# Side-chain replacements in a minibinder for a pyridoxamine 5'-phosphate oxidase family protein

The target was a pyridoxamine 5'-phosphate oxidase family protein from Pseudostreptobacillus hongkongensis.

Target sequence: MKKKESFKKIMREHEIIALSTSYENDPNSRFVNFYYSVDTELIYFATFSDNDKVFELENNNKVSFLTIPKEGVTHVRGKGIAKKSDMSIKVFSNKIAKKVPIYKSVIKTFGEEVFIVYEIDIKDITIIMDIGSLTK

Starting binder sequence: HRGRNRILTRPQAIEEARPMREEVERLLNRALDLQARVAAGPTPDLERQFEETKRALKAALFEVDPEGNIYADKFF

All structures and effects on binding described here were predicted by computer, not measured.

## Round 1: Lys58 to Asn

Replacing Lys58 with Asn, in the binder's second helix, was predicted to diminish binding sharply. The lysine had lain against target Phe48 and Phe110 and formed a salt bridge with target Asp50. The variant could not be placed reliably on the target, probably because short, neutral Asn offered neither the hydrocarbon stem nor the charge. The starting design remained the running best.

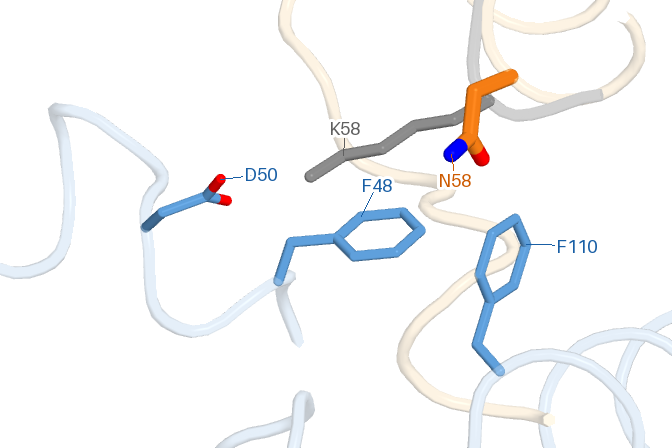
Lys58 to Asn, overlaid on the earlier pose, with the old side chain gray, the new one orange, and target Phe48, Asp50 and Phe110 blue. Each close-up shows one of several predicted models, with close polar atoms joined by dashes; some don't hold up in repeat predictions, and the text doesn't count them.

## Round 2: Gln35 to Phe

Changing Gln35 to Phe in the binder's first helix left predicted affinity about the same. A hydrogen bond to the backbone of target Lys108 gave way to ring packing against that residue, and binder Leu32 picked up target Ser105. The new packing may have offset the lost bond, but Gln was retained.

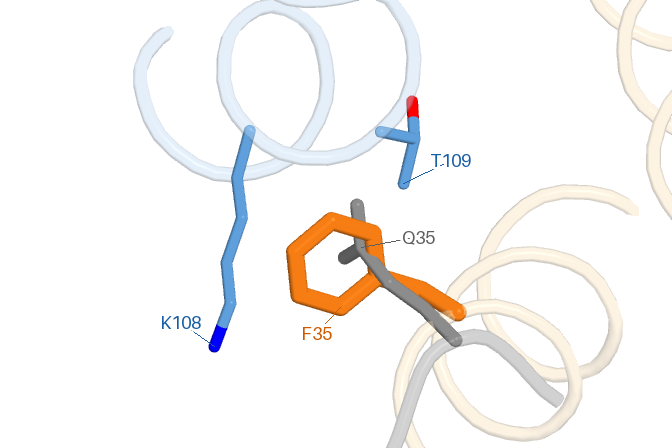
Gln35 to Phe, with target Lys108 and Thr109.

## Round 3: Phe62 to Trp

With Trp in place of Phe62, in the second helix, the binder came out level in the prediction. Phe had rested on target Phe48, whereas the larger indole only grazed Phe48 and Asn51. The binder shifted, separating its Leu61 from target Phe110 and its Glu67 from target Arg30 and Asn51. Those losses had no evident cost, and the running best was unchanged.

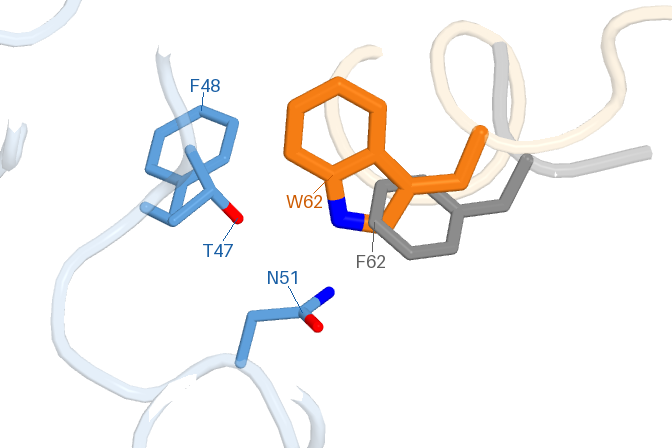
Phe62 to Trp, with the old binder overlaid on the new pose near target Thr47, Phe48 and Asn51.

## Round 4: Glu67 to Asp

Shortening Glu67 to Asp, at the end of the second helix, had no appreciable effect on predicted binding. Both residues touched target Arg30 and hydrogen bonded through their own backbone to target Asn51. Asp preserved the charge, and a backbone bond need not depend on side-chain length, which probably explained the tie. Glu stayed.

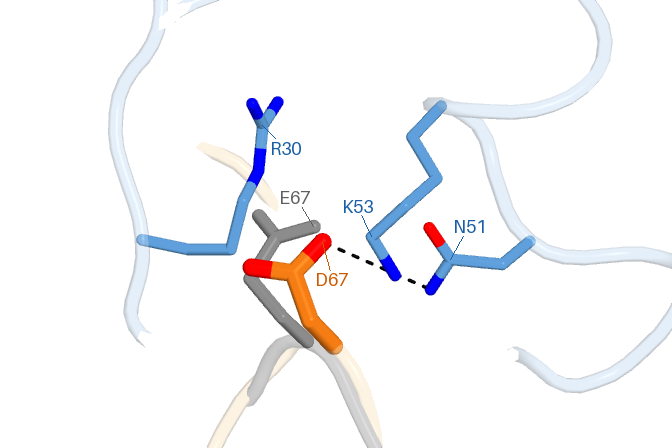
Glu67 to Asp, with target Arg30, Asn51 and Lys53.

## Round 5: Lys54 to Phe

Predicted affinity decreased steeply when Lys54, in the second helix, became Phe. The lysine had nestled against target Thr109 and Phe110, and without it no dependable binding arrangement emerged. An aromatic ring might seem a natural partner for Phe110, but this spot apparently suited a slender, flexible chain with a charged tip. The replacement was dropped.

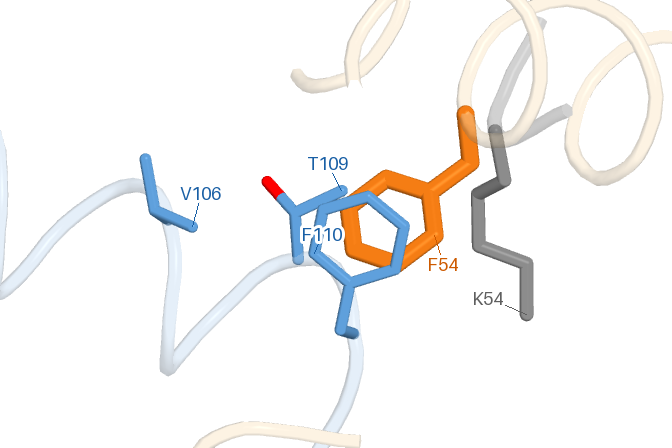
Lys54 to Phe, overlaid on the earlier pose beside target Val106, Thr109 and Phe110.

## Round 6: Gly68 to Ala

The Gly68 to Ala variant, altered in the binder's C-terminal loop, scored about even with the running best. Gly had brushed target Phe48, while Ala made no lasting contact. The binder moved and shed the same Leu61 and Glu67 contacts as in round 3, again suggesting that they were dispensable. Ala was not kept.

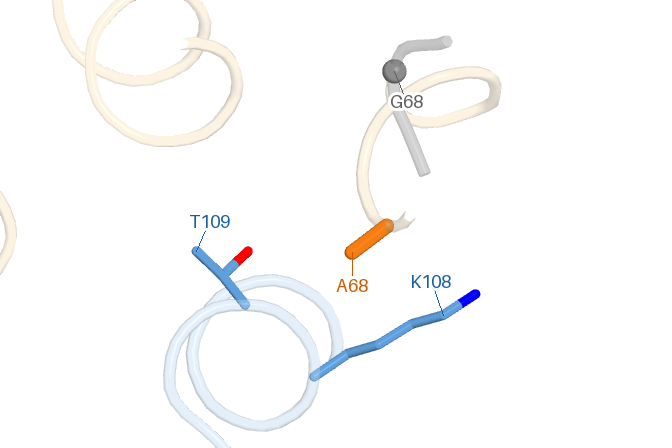
Gly68 to Ala, with the old binder overlaid on the new pose and target Lys108 and Thr109 drawn.

## Round 7: Val24 to Thr

Swapping Val24 for Thr in the first helix was predicted to leave binding essentially unchanged. Neither residue engaged the target consistently, so exchanging a methyl for a hydroxyl within the same branched shape presumably altered little at the interface. Val remained.

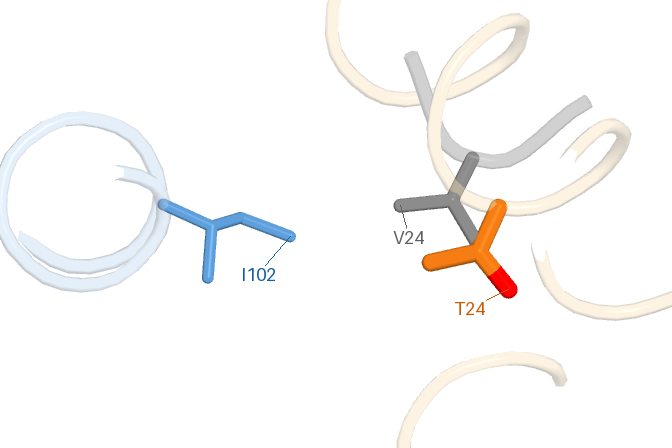
Val24 to Thr, with target Ile102.

## Round 8: Val24 to Ser

Ser in place of Val24 came out neither ahead nor behind in the prediction. It too lacked a stable target contact, although the binder shifted: its Leu61 traded target Phe110 for Val106, and its Glu67 let go of target Arg30 and Asn51. Position 24 seemed tolerant of small polar residues, and the starting design carried on.

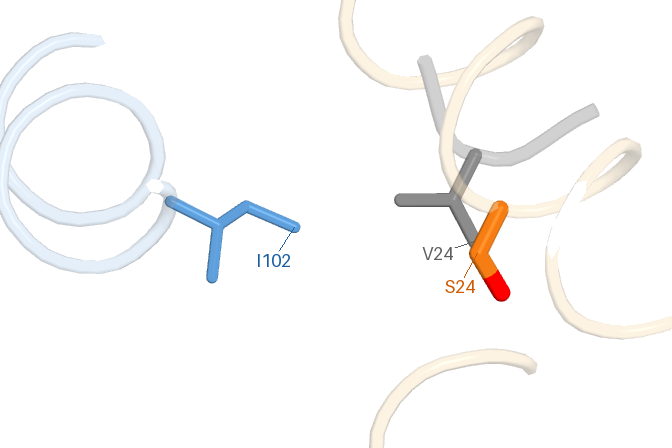
Val24 to Ser, with target Ile102.

## Round 9: Lys58 to Arg

The Lys58 to Arg replacement scored below the running best, though less severely than Asn had. Its placement on the target was uncertain, so the salt bridge to target Asp50 could not be confirmed. Charge alone seemed insufficient: the broad guanidinium group may have fitted poorly where lysine passed target Phe48 and Phe110. Lys was retained.

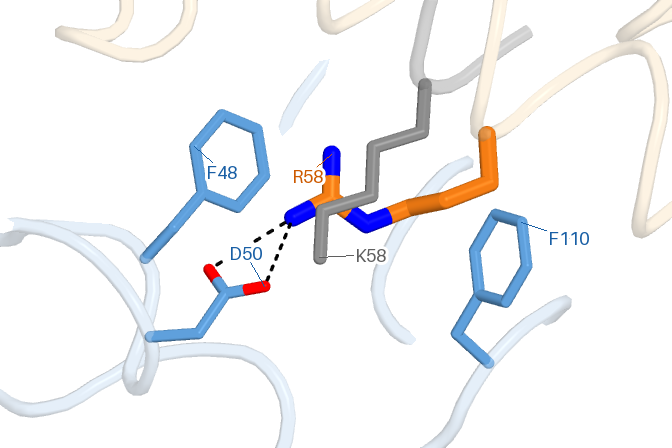
Lys58 to Arg, with target Phe48, Asp50 and Phe110.

## Round 10: Leu28 to Phe

Enlarging Leu28 to Phe in the first helix decreased predicted affinity. Leu had fitted against Ile102, Ser105 and Val106 on a target helix, and the variant yielded no trustworthy complex. Since both residues are hydrophobic, shape was the likelier problem, with a rigid ring perhaps holding the helices apart. Phe was discarded.

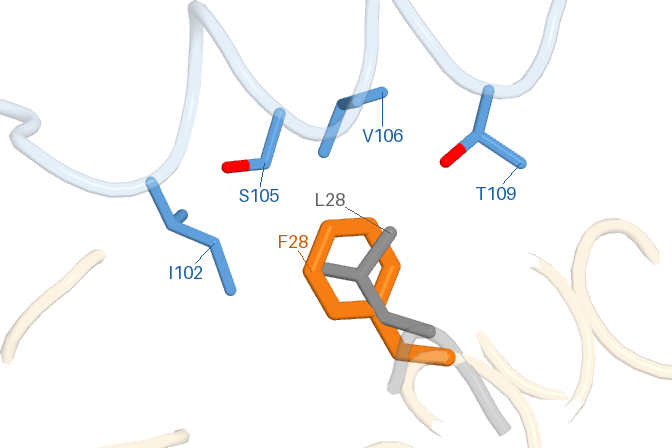
Leu28 to Phe, with target Ile102, Ser105, Val106 and Thr109.

## Round 11: Leu28 to Tyr

With Leu28 changed to Tyr, the binder came out far behind in the prediction. Once more, no well-defined arrangement replaced the leucine's fit against target Ile102, Ser105 and Val106. Tyr probably shared the bulk problem of Phe while also bringing a hydroxyl to a largely nonpolar patch. Leu stayed.

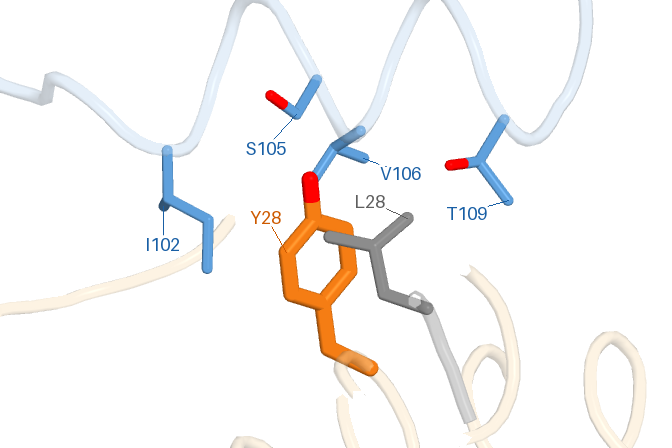
Leu28 to Tyr, with target Ile102, Ser105, Val106 and Thr109.

## Round 12: Ile70 to Pro

Replacing Ile70 with Pro in the C-terminal loop was predicted to boost binding. Ile had contacted target Tyr103 and Val106 and made a backbone hydrogen bond to target Asn33, whereas Pro held no steady contact. The binder repositioned, losing the contacts of its Leu61 with target Phe110 and its Glu67 with target Arg30 and Asn51.

In exchange, the binder's terminal Phe76 settled against target Phe48 and bonded through its backbone to target Thr47. Proline restricts backbone geometry, so it may have helped indirectly by steering the tail into place. This variant became the running best.

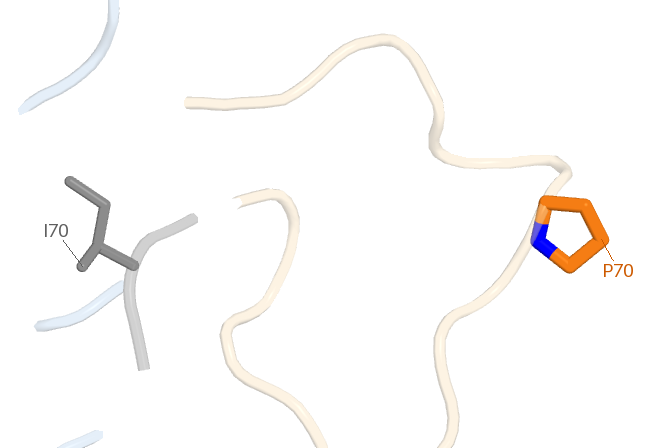
Ile70 to Pro, with the old binder overlaid on the new pose and no target residue near enough to draw.

## Round 13: Lys74 to Phe

Predicted affinity increased when Lys74, in the same loop, became Phe. The lysine had formed a salt bridge with target Glu15 in the starting design, but had no regular partner in the running best. Phe reached target Ile102, and a further shift brought binder Leu61 to target Phe48, binder Asp65 to target Arg30, and binder Pro70 to target Phe31. Trading an idle charge for hydrophobic contact plausibly helped anchor the tail. Phe74 was carried forward with Pro70.

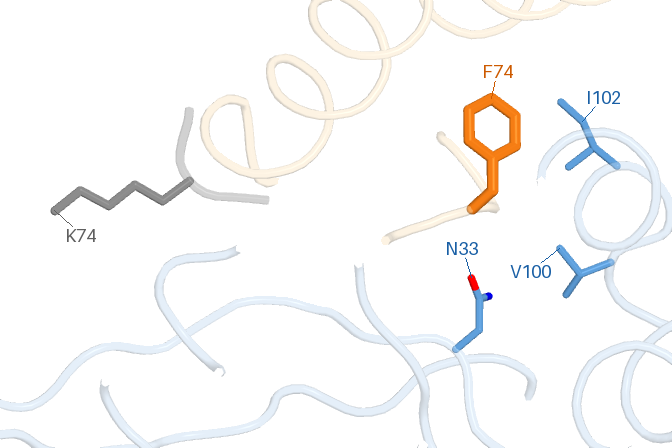
Lys74 to Phe, with the old binder overlaid on the new pose near target Asn33, Val100 and Ile102.

## Round 14: Lys54 to Tyr

Tyr in place of Lys54 scored far below the running best. The lysine had still been lying along target Thr109 and Phe110, and the variant found no convincing position on the target. As with Phe, a bulky ring or the loss of charge could have been responsible, and the hydroxyl offered no rescue. Lys54 was kept.

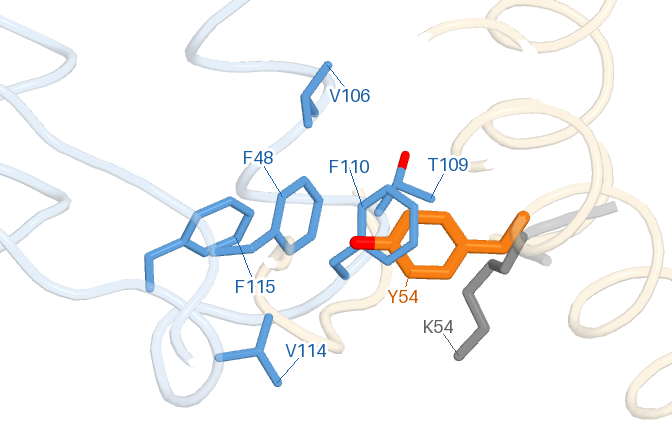
Lys54 to Tyr, overlaid on the earlier pose, with nearby target residues including Val106, Thr109 and Phe110.

## Round 15: Pro70 to Trp

Changing Pro70 to Trp was predicted to diminish binding. Pro had by now settled against target Phe31 and Ile68, while Trp went instead to target Phe48, Tyr103 and Val106 as the binder shifted. Binder Phe75 took over target Ile102 from Phe74, and the binder lost both its Asp65 contact with target Arg30 and its Asp73 backbone bond to target Asn33. The indole's new packing apparently did not repay the rearrangement of the loop, so Pro stayed.

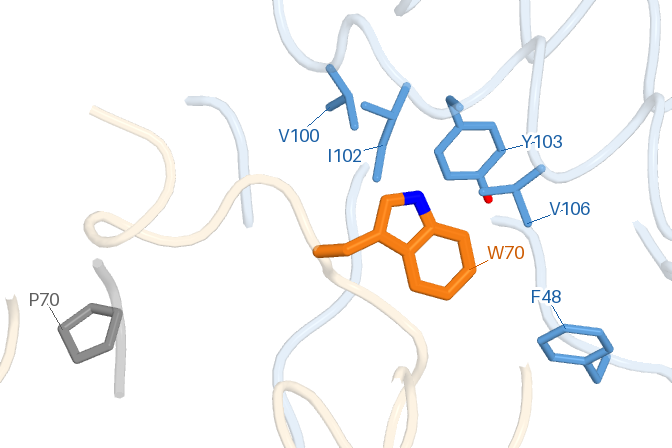
Pro70 to Trp, with the old binder overlaid on the new pose near target Phe48, Tyr103 and Val106.

## Round 16: Phe76 to Met

Predicted affinity held roughly steady when the terminal Phe76 became Met. Phe had sat among target Phe48, Tyr103, Val106 and Phe115, with backbone bonds to target Thr47 and Phe48. Met kept the aromatic neighbors and the Thr47 bond, lost Val106, and bonded to target Lys53 instead of Phe48.

Elsewhere, binder Phe74 gained target Val100, binder Phe75 made a backbone bond with target Asn33, and binder Asp65 left target Arg30. The pocket seemed to accept a flexible hydrophobic chain about as readily as a ring. The running best retained Phe.

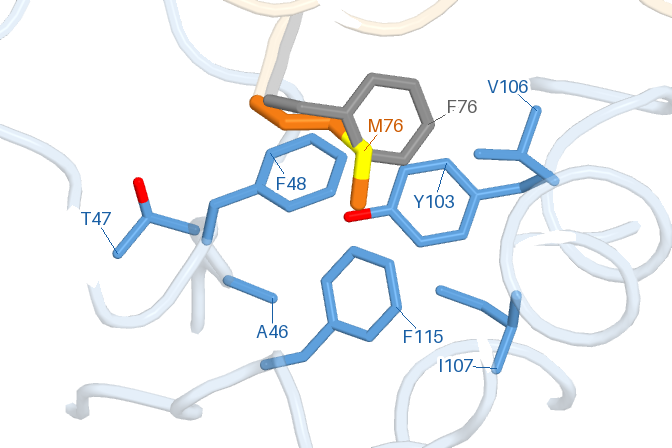
Phe76 to Met, with surrounding target residues including Thr47, Phe48, Tyr103 and Phe115.

## Round 17: Pro70 to Tyr

The Pro70 to Tyr variant came out a long way behind in the prediction. Where Pro had fitted against target Phe31 and Ile68, Tyr merely skimmed Phe31. Binder Asp65 lost target Arg30, and the backbone bonds from binder Asp73 to target Asn33 and from binder Phe76 to target Thr47 disappeared. With Ile, Trp and Tyr all trailing Pro, this position probably served mainly to shape the loop. Tyr was dropped.

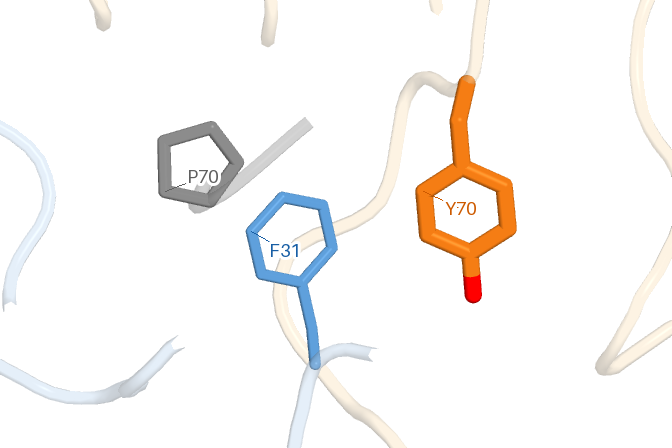
Pro70 to Tyr, with the old binder overlaid on the new pose beside target Phe31.

## Round 18: Phe50 to Thr

Replacing Phe50 with Thr in the second helix made little difference to predicted binding. The ring had been only marginally in touch with target Thr109, and the smaller residue had no consistent contact. Binder Gln35 gained contact with target Thr109 but lost its bond to the target Lys108 backbone, and binder Pro70 parted from target Ile68. Position 50 appeared peripheral, and Phe remained.

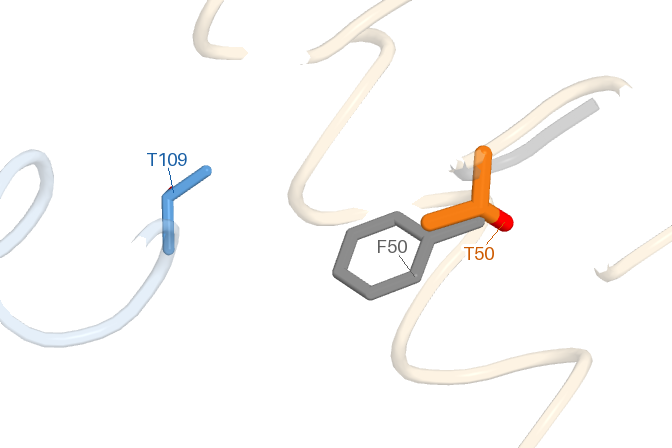
Phe50 to Thr, with target Thr109.

## Round 19: Pro66 to Arg

Exchanging Pro66 for Arg, near the end of the second helix, was predicted to boost binding greatly. Neither residue held a steady contact with the target. Instead, target Asn51 gained packing from binder Phe62 and a hydrogen bond from binder Asp65, while Asp65 left target Arg30 and binder Phe75 left target Val32. Removing proline may have let the helix end adjust, though these contacts did not clearly explain so large a gain. Arg66 joined the running best.

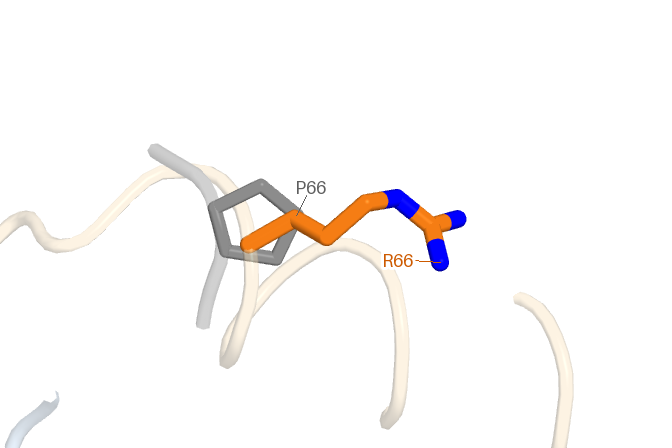
Pro66 to Arg, with no target residue close enough to be shown.

## The overall best design

The best design combined Ile70 to Pro, Lys74 to Phe and Pro66 to Arg. It came out far ahead of the starting binder in the prediction, with a confidently modelled interface.

Final binder sequence: HRGRNRILTRPQAIEEARPMREEVERLLNRALDLQARVAAGPTPDLERQFEETKRALKAALFEVDREGNPYADFFF

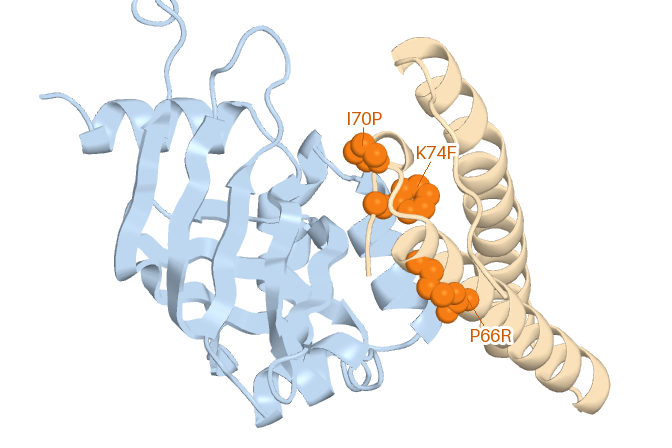
The final complex, with the target pale blue, the binder pale orange, and side chains that differ from the start as orange spheres.

## What this target wants from a binder

The predictions favored aliphatic side chains against the target's helical face: binder Leu28 at target Ser105 and Val106, Lys54 at target Thr109 and Phe110, and Lys58 across target Phe48 and Phe110, with its charge at target Asp50. Binder Leu32, Leu57 and Leu61 extended this packing, although they were never replaced. Binder Phe62 and Asp65 engaged target Asn51.

They also favored a hydrophobic tail secured by backbone hydrogen bonds to target Asn33, Thr47 and Phe48. This meant Pro at binder position 70, Phe74 against target Ile102, and the unaltered Phe75 against target Ile16 and Phe31. Position 76 suited Phe or Met in the pocket lined by target Phe48, Tyr103 and Phe115. Arg was strongly preferred to Pro at binder position 66 despite making no steady contact, so residues beside the interface deserved attention too.

The replacements to avoid, according to the predictions, were aromatic rings at binder positions 28, 54 and 70, and Asn or even Arg at 58. Those tried at 24, 35, 50, 62, 67 and 68 made little predicted difference.